# Reshaping a nanobody's interface with anti-sigma F factor antagonist

The target is anti-sigma F factor antagonist from Bacillota.

Target sequence: MEIEKLICDDCLIMRLRGELDHHQAEQVRAAADEALQDKGLQRLILNLGGLSFMDSAGIGVILGRYKQMQQRQGQMAICEIPRAVAKVLEISGIPRVIPFYKSEIEALRQTARGAAVKRRARQR

Starting nanobody, numbered sequentially rather than by an antibody scheme: QVQLQESGGGLVQPGGSLRLSCAASGDISSFLESGWYRQSPGKQRELVATILQSGIKIHVYSVKGRFTISRENAKNAWYLQMNSLKPEDTGVYYCHALEPGKGISWGQGTQVTVSS

Predicted complex (target, then binder):
């Protein structure tokens, strides 16, 4: 499993490559937790385009990150879902709470709009 | 394919600054990505920063707050401002471009050494 962490403004982008199973789920969790210690990061994008496999442990990691972002009132999105993992994501219920986008650029644009709306609400 | 030439590398002390420049042989306004990779001895080449055609800037997490990428389309060039340099930043820095329909072009690399 390879994990690439990138920063764009207040957004953490995590690109995952390989198989996301119970052995690799802790690696993804640890990498996300390390970066998200920075409270200035208010958006998280998971790019799944490099995944060849994902099981229920991977679903658990995604849901854990969703709860983490909810706790800081941030935004989360998933992008570039490959065919290999599309079905397990669809039946997981994740599409009901985390938006999916075709590309990283679209995810960046959409989460930036959501973050701006939340910032204005907080200033009231 | 476009030809790319890096400049601005060198030897610097920890905490110092360098500015890298990438000069392209042609118009860069259509490039999907204009960026910088680096390679430390014994490691794979890794992304440092890139600017997308839209102007969105993406940096690797490890350089957050220290490096800033910029682009000047009129000069067919992009730059990497590197501040608060650390020994871990030592490596060969390559500019790279992704052109629609043509793929990836690389420069020859410029050495950056951060050492006391």
């Amino acid at each position: 499993m390879e994990i690439e962490k990138l920063i764009c403004d207040d957004c953490l982008i995590m690109r995952l490559r390989g198989e996301l199973d119970h052995h690799q789920a802790e690696q993804v969790r640890a990498a996300a937790d390390e970066a998200l210690q920075d409270k200035g990061l208010q958006r998280l994008i998971l790019n799944l385009g490099g995944l060849s496999f994902m099981d229920s442990a991977g679903i658990g990691v995604i849901l854990g990150r969703y709860k983490q972002m909810q706790q800081r009132q941030g935004q989360m999105a998933i992008c570039e879902i490959p065919r290999a993992v599309a079905k397990v994501l669809e039946i997981s219920g994740i599409p009901r709470v985390i938006p999916f986008y075709k590309s990283e650029i679209e995810a960046l644009r959409q989460t930036a709009r959501g973050a701006a709306v939340k910032r204005r609400a907080r200033q009231r | 394919q476009v030809q790319l030439q890096e400049s601005g590398g060198g030897l610097v002390q920890p905490g110092g600054s360098l500015r890298l420049s990438c000069a392209a042989s042609g118009d860069i306004s259509s490039f999907l990505e204009s960026g910088w990779y680096r390679q430390s001895p014994g490691k794979q080449r890794e992304l440092v920063a890139t600017i997308l055609q839209s102007g969105i800037k993406i940096h690797v997490y490890s350089v957050k707050g220290r490096f800033t990428i910029s682009r000047e389309n009129a000069k067919n060039a992009w730059y990497l401002q590197m501040n608060s340099l650390k020994p871990e930043d030592t490596g060969v820095y390559y500019c790279h471009a992704l052109e629609p329909g043509k793929g990836i072009s690389w420069g020859q690399g410029t050495q950056v050494t951060v050492s006391s």

Every structure and every effect on binding described here comes from computation, not from experiment.

## CDR2 along the target's strand

The first candidate carries H59W, and due to this change the interaction is predicted to be undermined. In the starting design, H59 of the binder's CDR2 forms a backbone-to-backbone hydrogen bond with I7, on a strand of the target. Tryptophan has the same backbone groups, yet the candidate cannot be placed with confidence, perhaps because the bulky indole disturbs the pairing. The starting design remains the incumbent, the best design so far and the base for the next change.

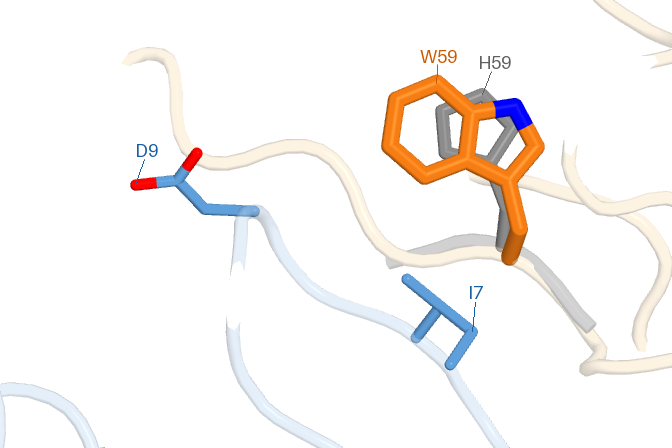
H59W beside target I7 and D9, with the old side chain in gray, the new one in orange and the target's residues in blue. Here and below, any dashes link polar atoms that lie close in one sampled model; only those that persist from model to model count as bonds in the text.

The binder with I58V is predicted to underperform the incumbent. Its original I58 rests against target L6 and C8, which flank I7 and point to the same face of the strand. Valine is one carbon shorter, and the model finds no reliable pose for it. In this design, even a little lost hydrophobic surface may matter.

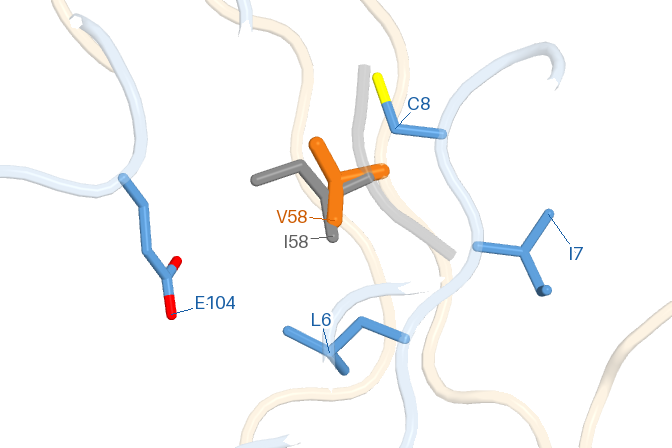
I58V with target L6, I7, C8 and E104.

## CDR2 facing the target's helix

With I56V, predicted binding holds steady. The binder's I56 only grazes target C8 and the helix residue L108, and valine keeps just the faint touch on C8. There seems to be little packing here to lose, and the incumbent keeps its isoleucine.

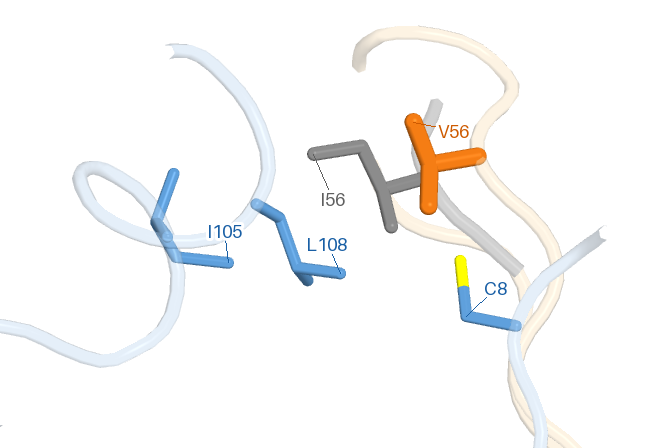
I56V with target C8, I105 and L108.

Against the incumbent, L52F/I56E is predicted to make a far poorer binder. L52 normally leans on I105 of the target's helix, while I56 lies near C8 and L108. The candidate has no dependable pose. A carboxylate among these nonpolar residues could be costly, and so could a rigid ring at 52, but the two effects cannot be separated.

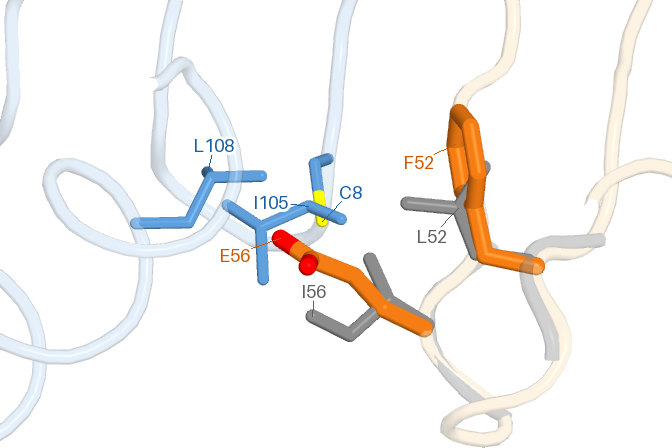
L52F/I56E laid onto the earlier design's pose, with target C8, I105 and L108.

## Position 58 and nearby CDR2 residues

In the next candidate, I58A renders the modelled binder less sticky toward the target. Alanine removes most of the side chain that covers target L6 and C8, and no convincing pose emerges. As with valine, the likely problem is too little hydrophobic contact with the strand.

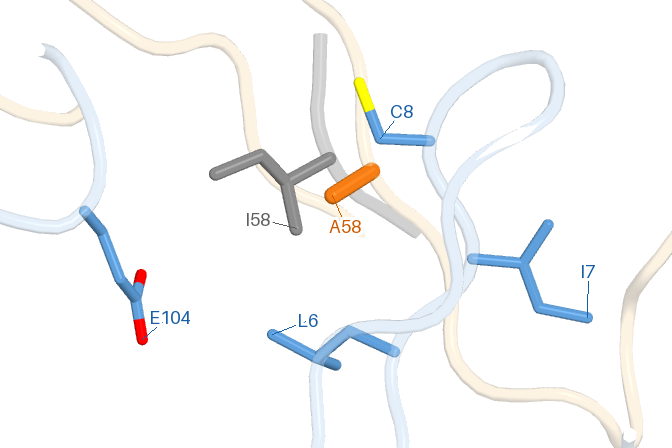
I58A with target L6, I7, C8 and E104.

S54T is predicted to leave the interaction undisturbed. Serine and threonine at this binder position both merely brush target R109. The extra methyl group apparently finds nothing useful to do, and S54 stays.

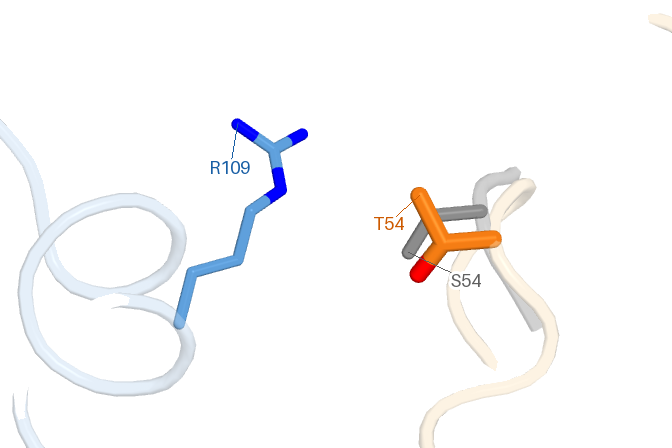
S54T with target R109.

The binder with I58W is expected to fall far short of the incumbent. Isoleucine's fit against target L6 and C8 gives way to a complex that cannot be modelled with any certainty. The site probably lacks room for a broad, rigid indole, so more hydrophobic surface is not enough in itself.

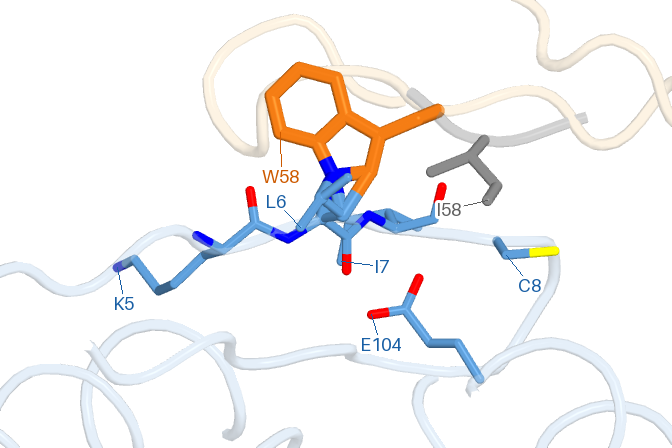
I58W with target K5, L6, I7, C8 and E104.

With I58M, computed binding stays about level. Methionine gives up the packing against target L6 and C8 and reaches target I13 instead. Its flexible chain seems to trade one nonpolar contact for another without net gain, so I58 is retained.

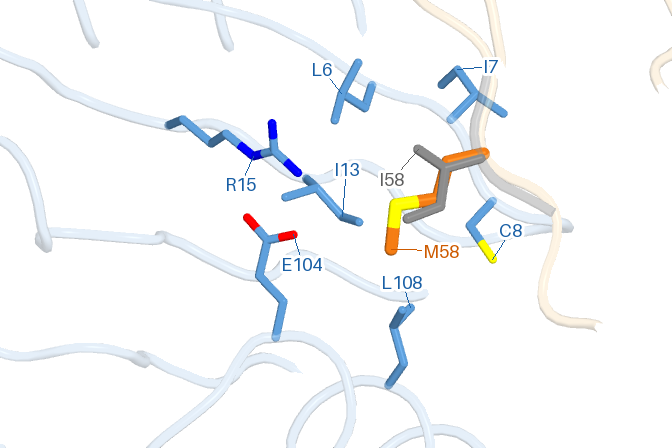
I58M with target L6, I7, C8, I13, R15, E104 and L108.

## Position 52 beside the helix

Against the incumbent, L52Y is predicted to make a better binder. Tyrosine sits against target I105 as leucine did, and the binder's I58 now also reaches target I13. The gain may therefore come partly from a small resettling of CDR2 that lets an unchanged residue pack more fully. This candidate becomes the incumbent.

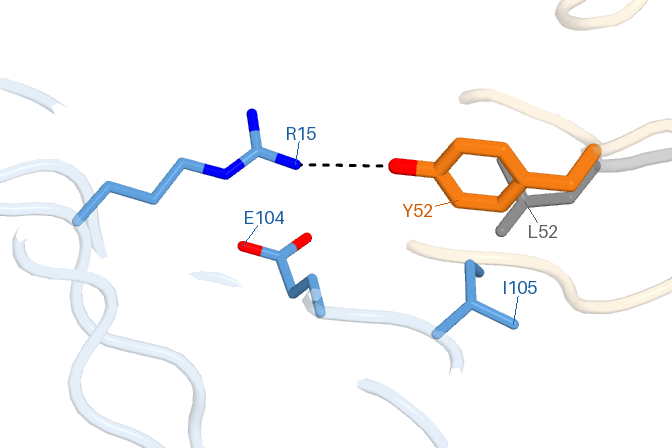
L52Y with target R15, E104 and I105.

The pair Y52R/G101E renders the binder less sticky in the prediction. Arginine still lies against target I105, presumably through the nonpolar part of its chain. Position 101, in the binder's CDR3, has no lasting contact with the target as either glycine or glutamate. The contacts do not explain the loss, and neither change can be blamed alone. Y52 and G101 stay.

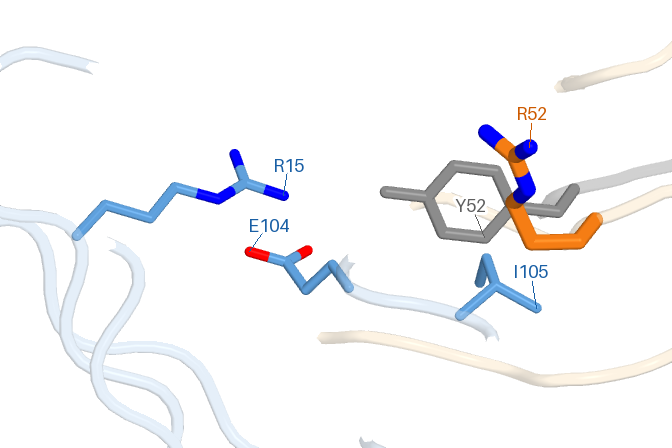
Y52R with target R15, E104 and I105.

## Position 58 against the strand

Due to I58F, the predicted interaction is severely undermined. The incumbent's I58 fits among target L6, C8 and I13, whereas the phenylalanine candidate has no trustworthy pose. Together with the tryptophan result, this suggests that aromatic rings are the wrong shape for the site.

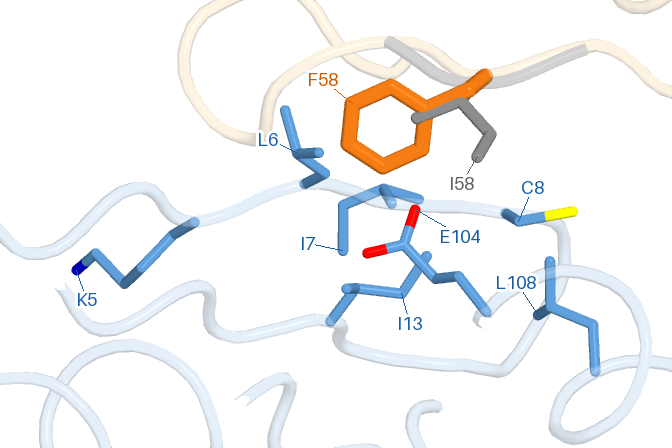
I58F laid onto the earlier design's pose, with target K5, L6, I7, C8, I13, E104 and L108.

The binder with I58V, now alongside Y52, is predicted to match the incumbent. Valine keeps all of isoleucine's contacts, with target L6, C8 and I13. The same change was harmful in the starting design, so Y52 seems to steady the interface enough to tolerate a shorter side chain. A change must be judged in its background. With nothing gained, I58 remains.

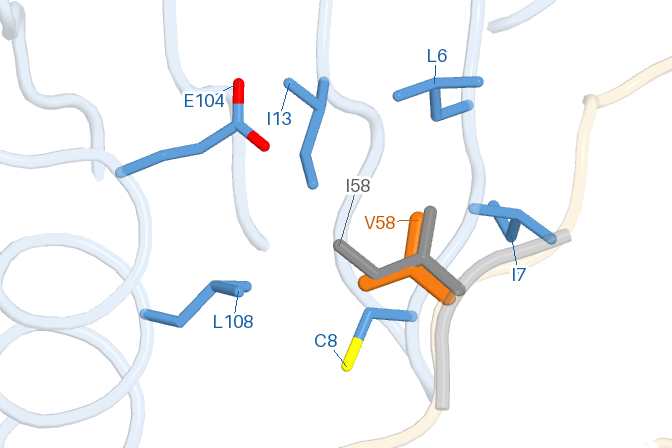
I58V with target L6, I7, C8, I13, E104 and L108.

## CDR2 between strand and helix

With I56F/K57R, predicted binding improves over the incumbent. The binder's I56 only skims target C8, I105, L108 and R109, but phenylalanine presses against all four, bridging strand and helix. At 57, arginine stays as marginal to target I7 and C8 as lysine was. The contacts point toward the ring, although this candidate alone cannot divide the credit. Both changes enter the incumbent.

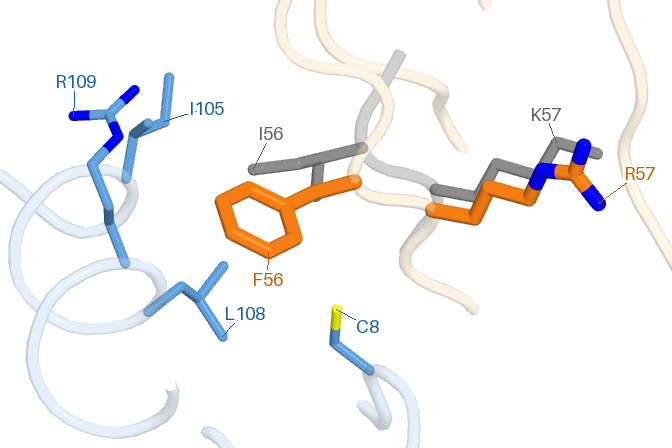
I56F/K57R with target C8, I105, L108 and R109.

Against this incumbent, Y52E is predicted to make a much poorer binder. By now Y52 hydrogen-bonds to target R15 and E104 as well as resting on I105. With glutamate, the pose becomes uncertain. It might have paired with R15, but it offers I105 less nonpolar surface and may be repelled by E104.

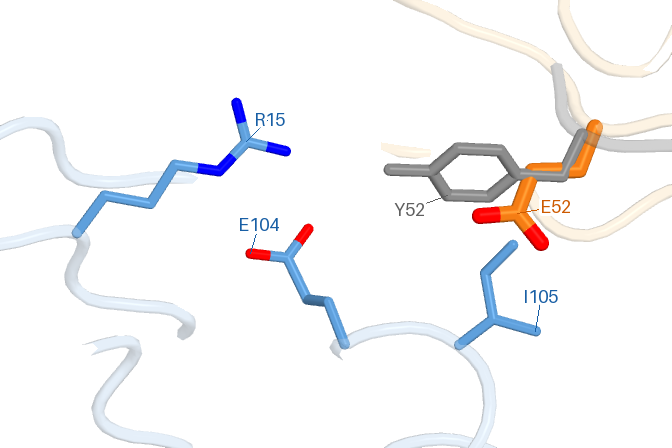
Y52E laid onto the earlier design's pose, with target R15, E104 and I105.

Reverting position 56 with F56I renders the modelled binder less sticky. Of the ring's partners on the target, C8, I105, L108 and R109, isoleucine packs against only I105. Because R57 is still present, this candidate isolates position 56 and shows that phenylalanine contributes in its own right.

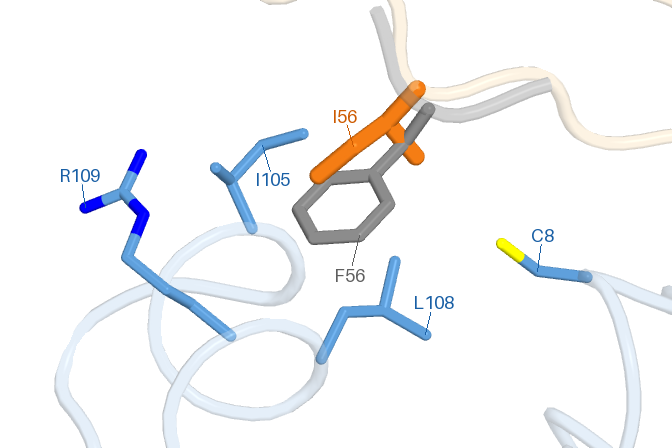
F56I with target C8, I105, L108 and R109.

Due to F56L, the interaction is predicted to be greatly undermined. Leucine holds on to target C8 and L108 but loses I105 and R109. Neither aliphatic replacement seems broad enough to span the patch, though the contacts do not explain why leucine fares worse than isoleucine. F56 stays.

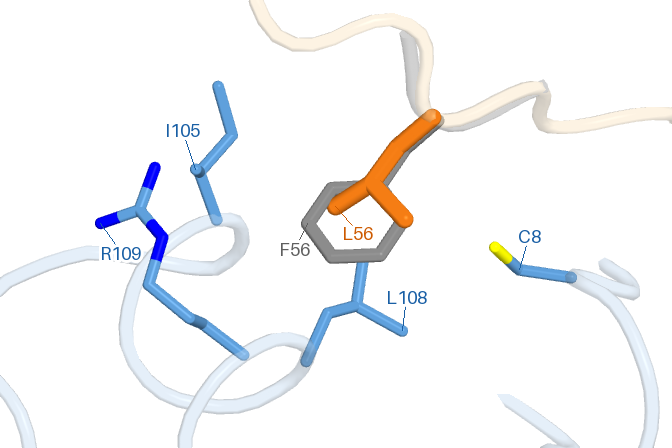
F56L with target C8, I105, L108 and R109.

## Helix contact and strand pairing

The binder with Y52R/H59Y is predicted to outbind the incumbent. R52 keeps the contact with target I105 but lacks tyrosine's hydrogen bonds to R15 and E104, while Y59 preserves the backbone hydrogen bond to target I7. No new contact accounts for the gain. Y52R earlier appeared in a poorer candidate, but with a different partner and background, so neither change can take sole credit. Both are carried forward.

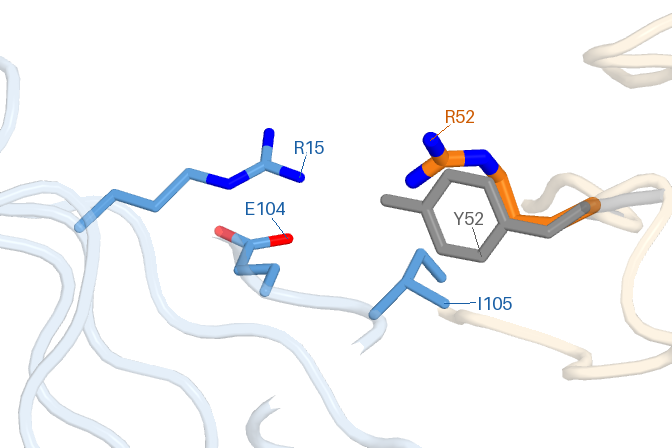
Y52R with target R15, E104 and I105.

With I58F in this background, predicted binding deteriorates sharply. I58 lies against target L6 and C8. Phenylalanine keeps C8 and adds I13, I105 and L108, but it abandons L6, and the binder's R52 loses its hold on I105. The ring appears to win its contacts by displacing better ones, so touching more residues need not mean a better fit.

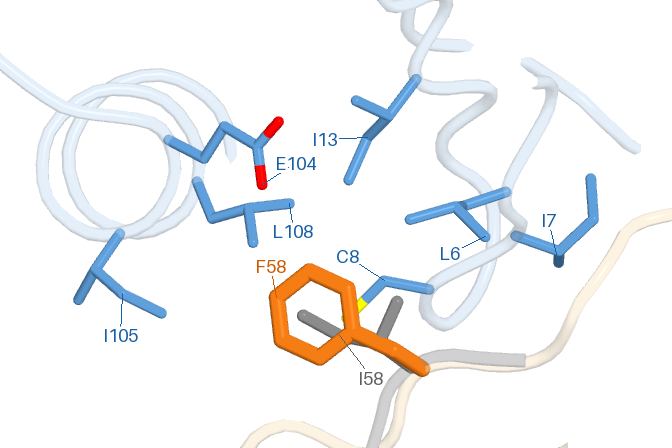
I58F with target L6, I7, C8, I13, E104, I105 and L108.

Against the incumbent, Q53L/I58F is predicted to make a poorer binder. F58 again leaves target L6 for I13, I105 and L108 while keeping C8, and the binder's R52 again parts from I105. Position 53 in CDR2 makes no consistent target contact as glutamine or leucine. The loss is smaller than with I58F alone, so Q53L may soften it, for reasons the contacts do not reveal. Neither change is kept.

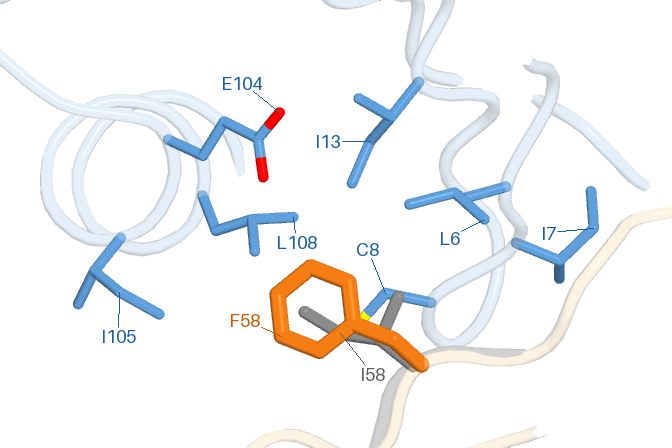
I58F with target L6, I7, C8, I13, E104, I105 and L108.

## The whole interface

The best design differs from the start by L52R/I56F/K57R/H59Y, all in CDR2. It is predicted to bind far better than the starting nanobody, and its interface is modelled with confidence.

Final sequence: QVQLQESGGGLVQPGGSLRLSCAASGDISSFLESGWYRQSPGKQRELVATIRQSGFRIYVYSVKGRFTISRENAKNAWYLQMNSLKPEDTGVYYCHALEPGKGISWGQGTQVTVSS

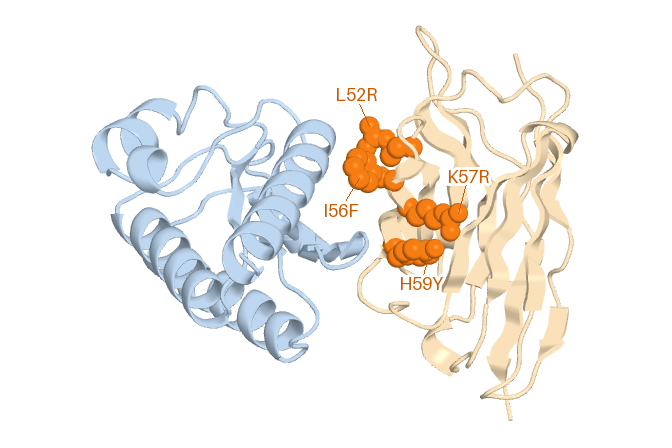
The whole final complex, with the target in pale blue, the binder in pale orange and the side chains that differ from the start as orange spheres.

The predictions favor a binder that pairs with the target's strand from K5 to C8 while covering the neighboring helix at I105, L108 and R109. Binder Y59 and Y61 supply the backbone hydrogen bonds, to target I7 and K5 respectively. Framework residues complete the grip: L47 rests on target L6, Y61 on K5, I7 and A35, and K64 lies against I7 while forming a salt bridge with D38. These framework contacts persist from the start, but their side chains were never varied.

Within CDR2, the two key hydrophobic positions call for different shapes. Position 56 favors phenylalanine, whose ring spans target C8 and the helix, over isoleucine or leucine. Position 58 favors a medium-sized nonaromatic side chain against target L6 and C8. Isoleucine is the dependable choice there, methionine is tolerated, and valine works in only one of the two backgrounds tried. Position 52 suits a large side chain that can lie on target I105, either tyrosine or, in combination with Y59, arginine.

The predictions argue against alanine or an aromatic ring at 58, glutamate at 52 and tryptophan at 59. Glutamate at 56 is also suspect, though it was only tried alongside another change.